User: The target is inositol-1-monophosphatase, an enzyme that removes the phosphate from inositol monophosphate. The binder is a 72-residue minibinder.

Target sequence: MHPMLNIAVRAARAAGKILVKNFEQGQDLKATQKSPNDWVTELDKAAEDIIIATIKKSYPKHGFVAEESGVHSGEENDYQWVIDPLDGTTNYLRGIPHFCISIALMHKGATQQAVVYDPLREELFTASRGAGAQLNGRRLRVTALPDLNGALLATGFPFRAKHRMPEYQAIFSQLFEFCADMRRAGAAALDLAYVASGRLDAYWEMGLKPWDTAAGDLLVREAGGIVTDFAGGHNYLESGNVVAGAPKVMKQLLAEIRPHLTDTLKR

Starting binder sequence: MKTPLDVYFENPKGFNLYQAVLYVFEINGFPDGDKLTDEELEELIEQVREYLEARGEDFDEDLARAFFEALQ

Co-folded model of the target and the binder:
Amino acid sequence: MHPMLNIAVRAARAAGKILVKNFEQGQDLKATQKSPNDWVTELDKAAEDIIIATIKKSYPKHGFVAEESGVHSGEENDYQWVIDPLDGTTNYLRGIPHFCISIALMHKGATQQAVVYDPLREELFTASRGAGAQLNGRRLRVTALPDLNGALLATGFPFRAKHRMPEYQAIFSQLFEFCADMRRAGAAALDLAYVASGRLDAYWEMGLKPWDTAAGDLLVREAGGIVTDFAGGHNYLESGNVVAGAPKVMKQLLAEIRPHLTDTLKR
Amino acid sequence: MKTPLDVYFENPKGFNLYQAVLYVFEINGFPDGDKLTDEELEELIEQVREYLEARGEDFDEDLARAFFEALQ
């Protein structure tokens, strides 16, 4: 295991203990809070602080990009840790047991190490660039499905970009003519990890942030999958418009959505 | 013009090469591919070859050039 990946795994496990403990206690605490969002905000910050502190102990000069605290400049800014301490926040708040931690190490803008950790299911998804992807030490491969026929897809609604609902609905309807079903589970990093593990054949979503996708991106690619923007390009971390899947499924998926893209969704 | 993904779909055995080209392009800081000189292109191709050979993967120079052309 790469040394930086090992540190990321340790950080994810430490944050995971906090999330699990507060998941059950959070149900009780909701009854006593003045605002439901206050305890979740404190929890996100606490989990993020543990992740950052754990990594800084070994890599004090590295930078961070984190959902709650923003950019933390370091002395060696070529190395950036991209962190989402709680992906699936709405699920967590509502007591739906489907959420994870996402940690990516980037070097010069390319993801080198990835962790997606589901602490309730105890599922640790890891990848190092060039070393493949794993779930709890078992090597992952995307599916070999030859097209969309019979495919299980995942998606999420464009809640950050509701003006795109007409495009979203058109794409949904087009893809649903071919696939067996779609999942809308509420945790983007887990959707990507499930593509990497062959539980899903492909995933598509609009309006994501880098901390939603950076780790899952490497997981899918190291498992033999493809990740692109909606036009089949490589700009998905910047645009937040992500398609990921098994290679042959991706070929048809991108062809079927193309007629429904506006110019701004192509970039 | 073809994208790098279009080139991959025409050459599906080139998955590892496709991934290596994207990686090498990103770490060298060429966000706009139409700025590569002939010397820069040869340096990037050499980096792709070294990356793949270190991993025991096949290298196809003509296909690597096609991927870099599609990035530009």
């Amino acid at each position: 295991m790469h040394p930086m990946l090992n540190i990321a795994v340790r950080a994810a496990r430490a944050a995971g203990k906090i999330l699990v403990k507060n998941f059950e206690q959070g149900q009780d605490l909701k009854a006593t809070q003045k605002s439901p969002n206050d305890w979740v905000t404190e929890l996100d910050k606490a989990a993020e602080d543990i992740i950052i502190a754990t990594i800084k102990k070994s890599y004090p000069k590295h930078g961070f990009v984190a959902e709650e605290s923003g950019v933390h400049s370091g002395e060696e800014n070529d190395y950036q840790w991209v962190i989402d301490p709680l992906d699936g926040t709405t699920n967590y708040l509502r007591g739906i047991p489907h959420f994870c931690i996402s940690i990516a190490l980037m070097h010069k803008g390319a993801t080198q190490q990835a962790v997606v950790y589901d602490p309730l299911r105890e599922e640790l998804f890891t990848a190092s660039r060039g070393a493949g992807a794993q779930l709890n030490g078992r090597r992952l491969r995307v599916t070999a499905l030859p097209d969309l026929n019979g495919a299980l897809l995942a998606t999420g609604f464009p809640f950050r970009a509701k003006h795109r609902m007409p495009e979203y609905q058109a794409i949904f309807s087009q893809l649903f003519e071919f696939c067996a079903d779609m999942r809308r589970a509420g945790a983007a990093a887990l959707d990507l990890a499930y593509v990497a593990s062959g539980r899903l054949d492909a995933y598509w979503e609009m309006g994501l942030k880098p901390w939603d996708t950076a780790a899952g991106d490497l997981l899918v690619r190291e498992a033999g999958g493809i990740v692109t923007d909606f036009a089949g390009g490589h700009n998905y971390l910047e645009s937040g418009n992500v398609v990921a899947g098994a290679p042959k499924v991706m070929k048809q998926l991108l062809a079927e959505i193309r007629p429904h893209l506006t110019d701004t969704l192509k970039r | 013009m073809k994208t790098p993904l279009d080139v991959y779909f025409e050459n599906p055995k080139g998955f590892n090469l496709y991934q290596a080209v994207l990686y090498v392009f990103e770490i060298n800081g060429f966000p706009d591919g139409d700025k590569l000189t002939d010397e820069e292109l040869e340096e990037l191709i050499e980096q792709v070859r070294e990356y793949l050979e270190a991993r025991g993967e096949d290298f196809d120079e003509d296909l690597a050039r096609a991927f870099f052309e599609a990035l530009q």

What does the site look like?

Model: It spans strands, loops and helices. The binder's first helix sets Leu5 and Tyr8 against target Ile226, and Phe9 against target Lys251. From its second helix, Phe15 covers target Gly224 and Gly225, Gln19 hydrogen-bonds to target Arg221, and Tyr23 meets target Ala110, Gln112 and Arg129. All structures and effects here are computed, not measured experimentally. Each mutant is compared with the template, the best design so far.

User: What does V21A do?

Model: Predicted affinity is about the same, so the template stays. Neither valine nor alanine at this second-helix position keeps a contact with the target, which may explain the tolerance.

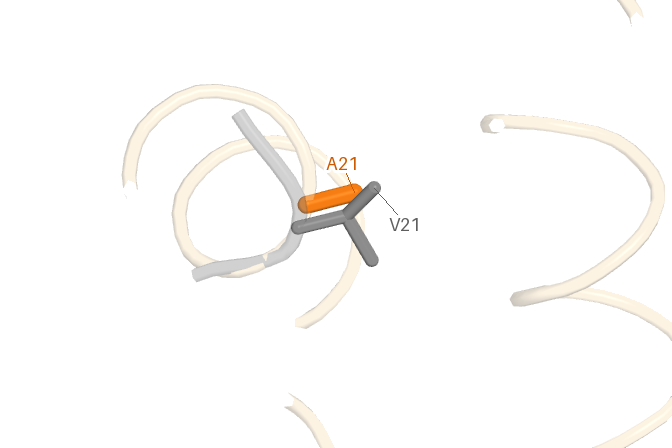
V21A is shown with the old side chain gray and the new one orange; target residues, blue in close-ups, are too distant to be drawn. The close-ups each come from a single predicted structure, whose polar contacts are dashed; the text goes by what most predictions agree on, which may be fewer bonds.

User: And R55N?

Model: It leaves predicted binding essentially unchanged and is not kept. Arg55, on the binder's third helix, only grazes target Arg129 and Gly130. The shorter asparagine makes no lasting contact, but there seems little to lose.

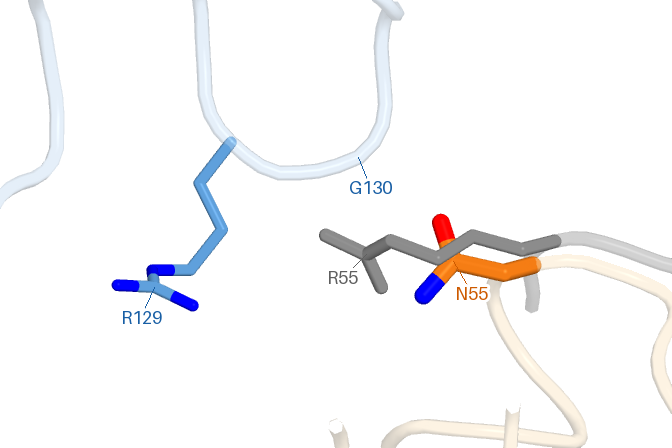
R55N is shown with target Arg129 and Gly130.

User: What about T3Q with Y8V?

Model: The pair is predicted to impair binding greatly. In the template, loop residue Thr3 brushes target Gly232 and Tyr8 rests on target Ile226; the mutant cannot be placed reliably. Valine may be too short to cover that hydrophobic side chain, though either substitution could be responsible.

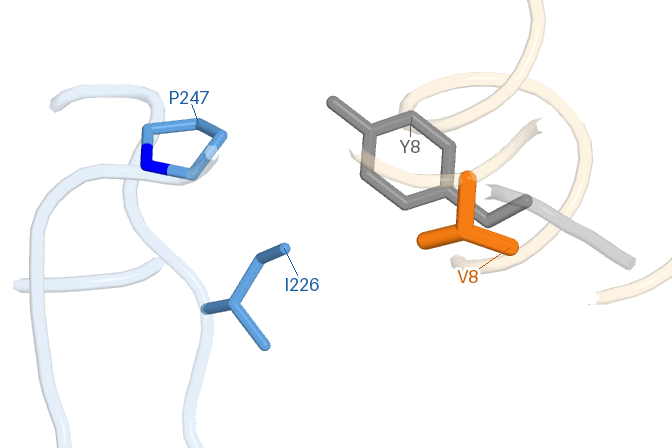
Y8V is laid onto the template's pose, with target Ile226 and Pro247.

User: How does Y18Q fare?

Model: Predicted affinity is much lower. Tyr18, on the binder's second helix, only lightly touches target Ile226 and Thr228, and the mutant's position is uncertain. Such slight contacts do not explain the loss; perhaps the ring also supports the binder's own packing.

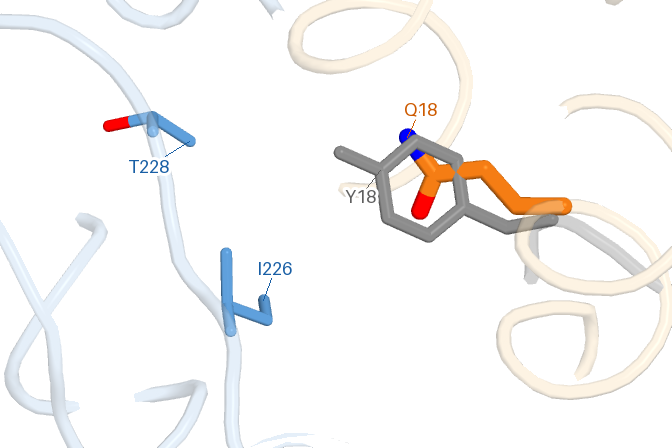
Y18Q is laid onto the template's pose, with target Ile226 and Thr228.

User: What happens with Y23M?

Model: It is predicted to impair binding. Binder Tyr23 lies against target Ala110, Gln112 and Arg129 and hydrogen-bonds to that glutamine. The mutant has no dependable placement, but methionine lacks both the ring and the hydroxyl, a plausible cause.

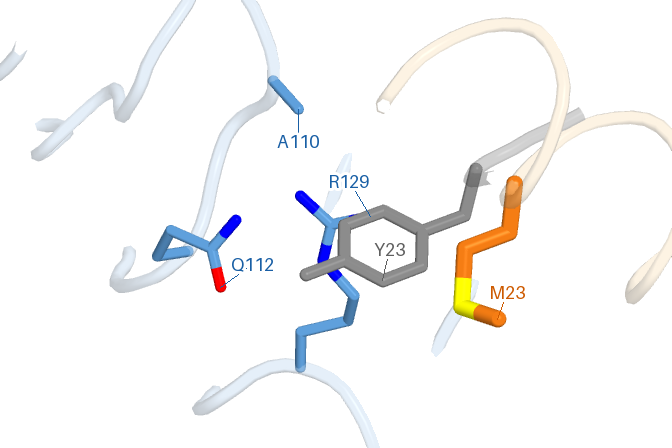
Y23M is shown with target Ala110, Gln112 and Arg129.

User: And Y51T?

Model: This mutant has lower predicted affinity. Tyr51, on the binder's third helix, just reaches target Arg129 and Gly130, and where threonine would sit is unresolved. A small, beta-branched residue might weaken the helix or its packing, but the contacts do not settle it.

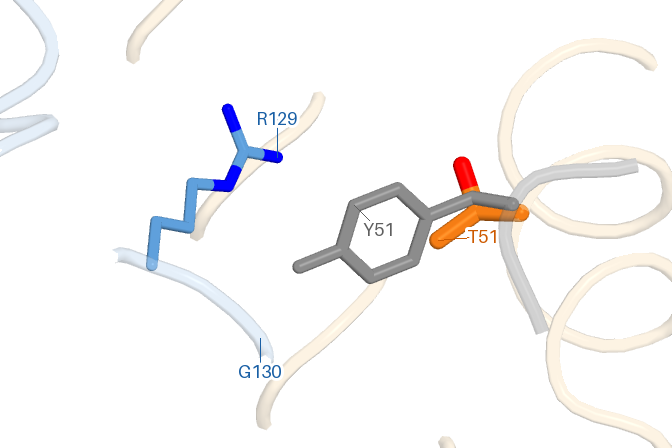
Y51T is shown with target Arg129 and Gly130.

User: What about E26K with Y51F?

Model: Predicted affinity is far lower. Glu26, on the binder's second helix, skims target Lys108 and Ala110, and no trustworthy arrangement emerges for the mutant. A lysine could be repelled by target Lys108, while phenylalanine removes the hydroxyl of binder Tyr51. Their effects cannot be separated.

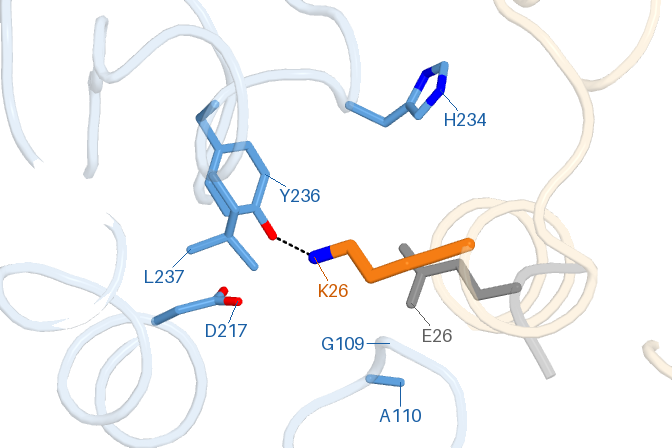
E26K is shown with target residues including Gly109, Ala110 and His234.

User: What does Y23Q do?

Model: Glutamine is predicted to impair binding, and its contacts cannot be assigned with confidence. It can form hydrogen bonds, but lacks the broad face that tyrosine lays on target Ala110 and Arg129. Together with Y23M, this suggests that neither a flexible polar chain nor a flexible nonpolar one replaces the tyrosine.

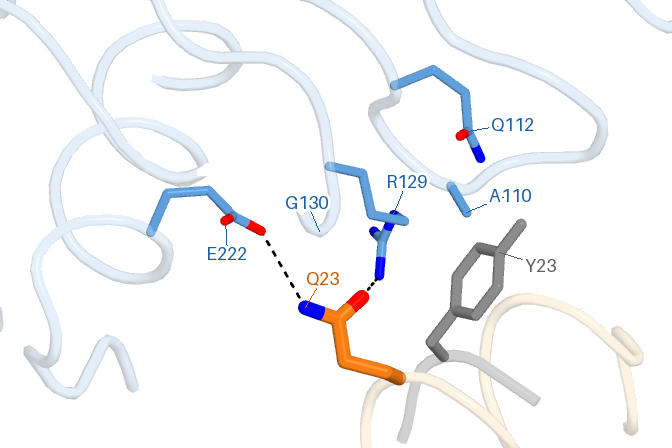
Y23Q is shown with target residues including Ala110, Gln112 and Arg129.

User: And P31K?

Model: Predicted affinity is much higher, and this mutant becomes the template. Pro31, in a binder loop, has no stable target contact, whereas lysine forms a salt bridge with target Glu238. Binder Leu22 also comes to rest on target His234, and binder Asp32 hydrogen-bonds to that histidine's backbone, though it nears the like-charged target Asp229. The charge pairing probably helps, and removing proline may let the loop settle closer.

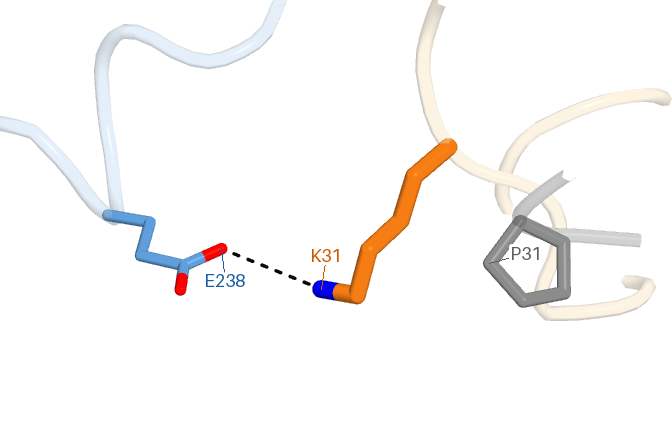
P31K is shown with target Glu238.

User: How about F15Y with E26Q?

Model: Together they are predicted to improve binding, and both join P31K in the template. Binder Tyr15 still covers target Gly224 and Gly225, and adds hydrogen bonds to the backbone of target Arg221 and Gly225. Binder Gln26 sits against target Gly109 and Ala110 and hydrogen-bonds to that glycine's backbone, whereas glutamate made only marginal contact. Binder Asp32 also gains contact with target Asn235. Glycines leave the backbone accessible, which plausibly suits these neutral polar groups, but neither substitution can take the credit alone.

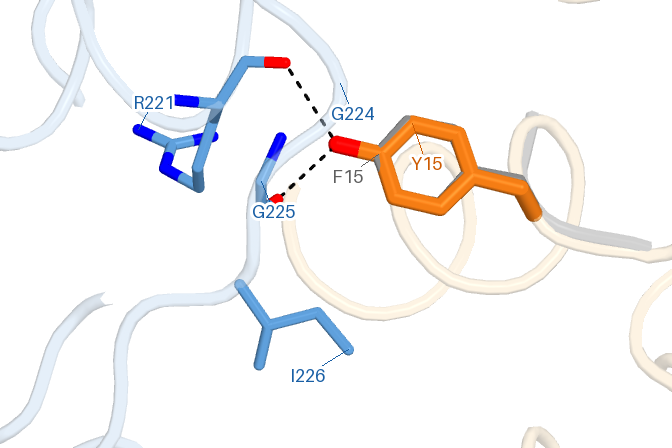
F15Y is shown with target Arg221, Gly224, Gly225 and Ile226.

User: What do Q19S and Y23T do together?

Model: They give much lower predicted affinity. In the template, Gln19 leans on target Arg221, while Tyr23 contacts target Ala110 and Arg129 and hydrogen-bonds to target Gln112. The mutant finds no convincing fit. Both replacements keep a polar group but may be too short to reach those partners.

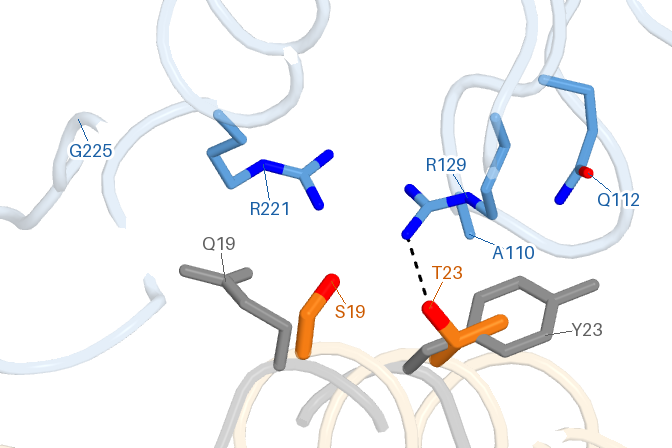
Y23T and Q19S are shown with target Ala110, Gln112, Arg129, Arg221 and Gly225.

User: And Y8R with Y18M?

Model: This combination is predicted to impair binding severely. The template's Tyr8 covers target Ile226, and its Tyr18 now hydrogen-bonds to target His234. The mutant's placement is unclear, but charged arginine seems a poor partner for isoleucine, and methionine has no hydroxyl for the histidine. Either or both may matter.

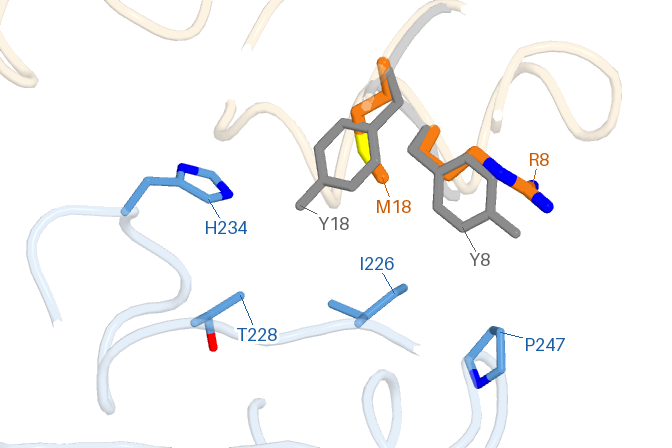
Y8R and Y18M are laid onto the template's pose, with target Ile226, Thr228, His234 and Pro247.

User: What about F9D with R55N?

Model: Predicted affinity is far lower. Binder Asp9 touches target Lys251, as phenylalanine does, and even adds a salt bridge, while binder Asn55 gives up arginine's faint contact with target Gly130. Elsewhere, binder Pro4 and Tyr18 lose their contacts with target His234, and binder Ile27 parts from target Lys108. The salt bridge apparently cannot offset what is lost.

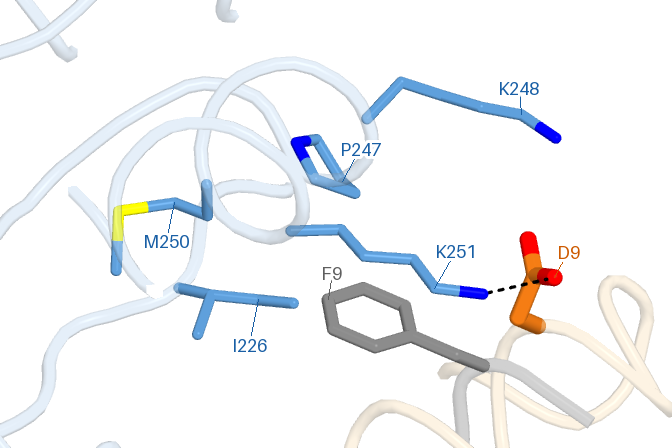
F9D is shown with target Ile226, Pro247, Lys248, Met250 and Lys251.

User: And F9D alone?

Model: It is predicted to impair binding, though less than the pair. Binder Asp9 still meets target Lys251, here without a salt bridge. Binder Leu5 and Tyr8 gain contacts with target Met250 and Pro247, respectively, while binder Tyr15 stops covering target Gly225. Phenylalanine probably suits the lysine's hydrocarbon stretch better than aspartate does. The comparison also suggests that R55N, neutral earlier, carries a cost in this setting.

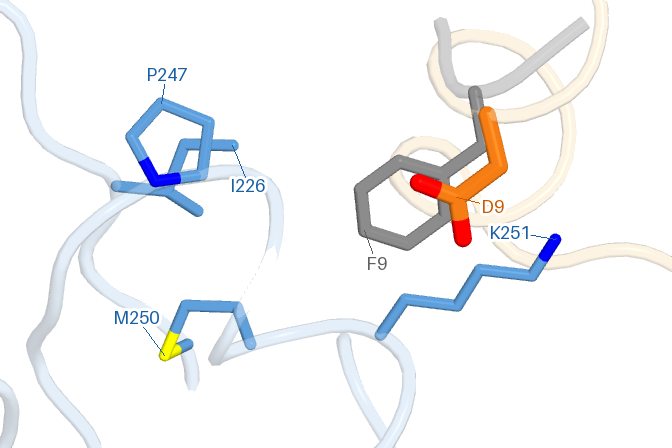
F9D is shown with target Ile226, Pro247, Met250 and Lys251.

User: What does D32P do?

Model: Predicted affinity is lower, so the template stays. Proline in this binder loop removes the negative charge near target Asp229 and still touches target His234, but loses the hydrogen bond to its backbone and the contact with target Asn235. Binder Pro4 and Tyr18 also lose hold of the histidine. These losses seem to outweigh any relief from repulsion.

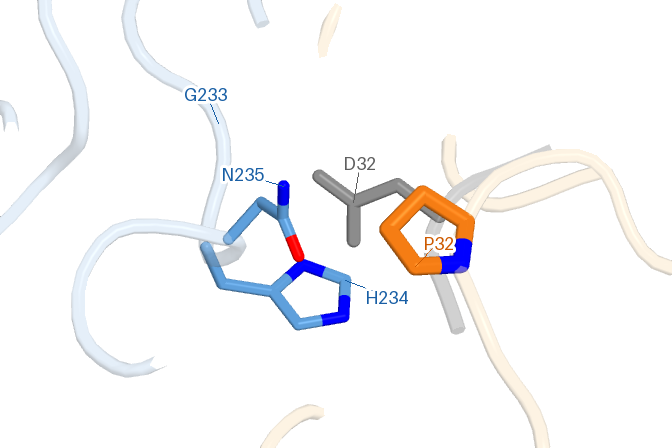
D32P is shown with target Gly233, His234 and Asn235.

User: Which design comes out best?

Model: The one carrying F15Y, E26Q and P31K, with a confidently modelled interface and much higher predicted affinity than the start.

Its sequence: MKTPLDVYFENPKGYNLYQAVLYVFQINGFKDGDKLTDEELEELIEQVREYLEARGEDFDEDLARAFFEALQ

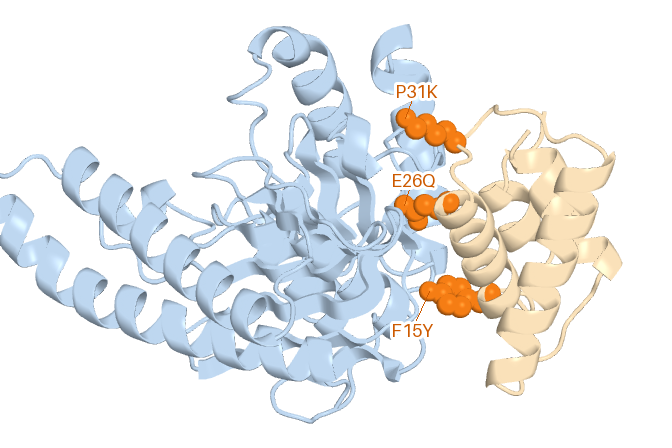
The whole final complex is shown with the target pale blue, the binder pale orange and the side chains that differ from the start as orange spheres.

User: What does this target want from a binder?

Model: The predictions favor aromatic side chains along the binder's first two helices: Tyr8 on target Ile226, Phe9 on target Lys251, Tyr18 bonded to target His234, and Tyr23 across target Ala110, Gln112 and Arg129. Single substitutions support the last three, while Tyr8 changes only in pairs.

Around these, they favor a lysine at binder position 31 facing target Glu238, and polar groups that reach the target's backbone: binder Asp32 and, judged together, Tyr15 and Gln26. Binder position 21 tolerates alanine, while asparagine at 55 appears to depend on context.

They disfavor replacing the interface rings with short or flexible side chains, threonine at binder position 51, proline at 32 and, less certainly, lysine at 26 or a shorter side chain at 19. Better charge matching is not predicted to pay when it costs packing or hydrogen bonds.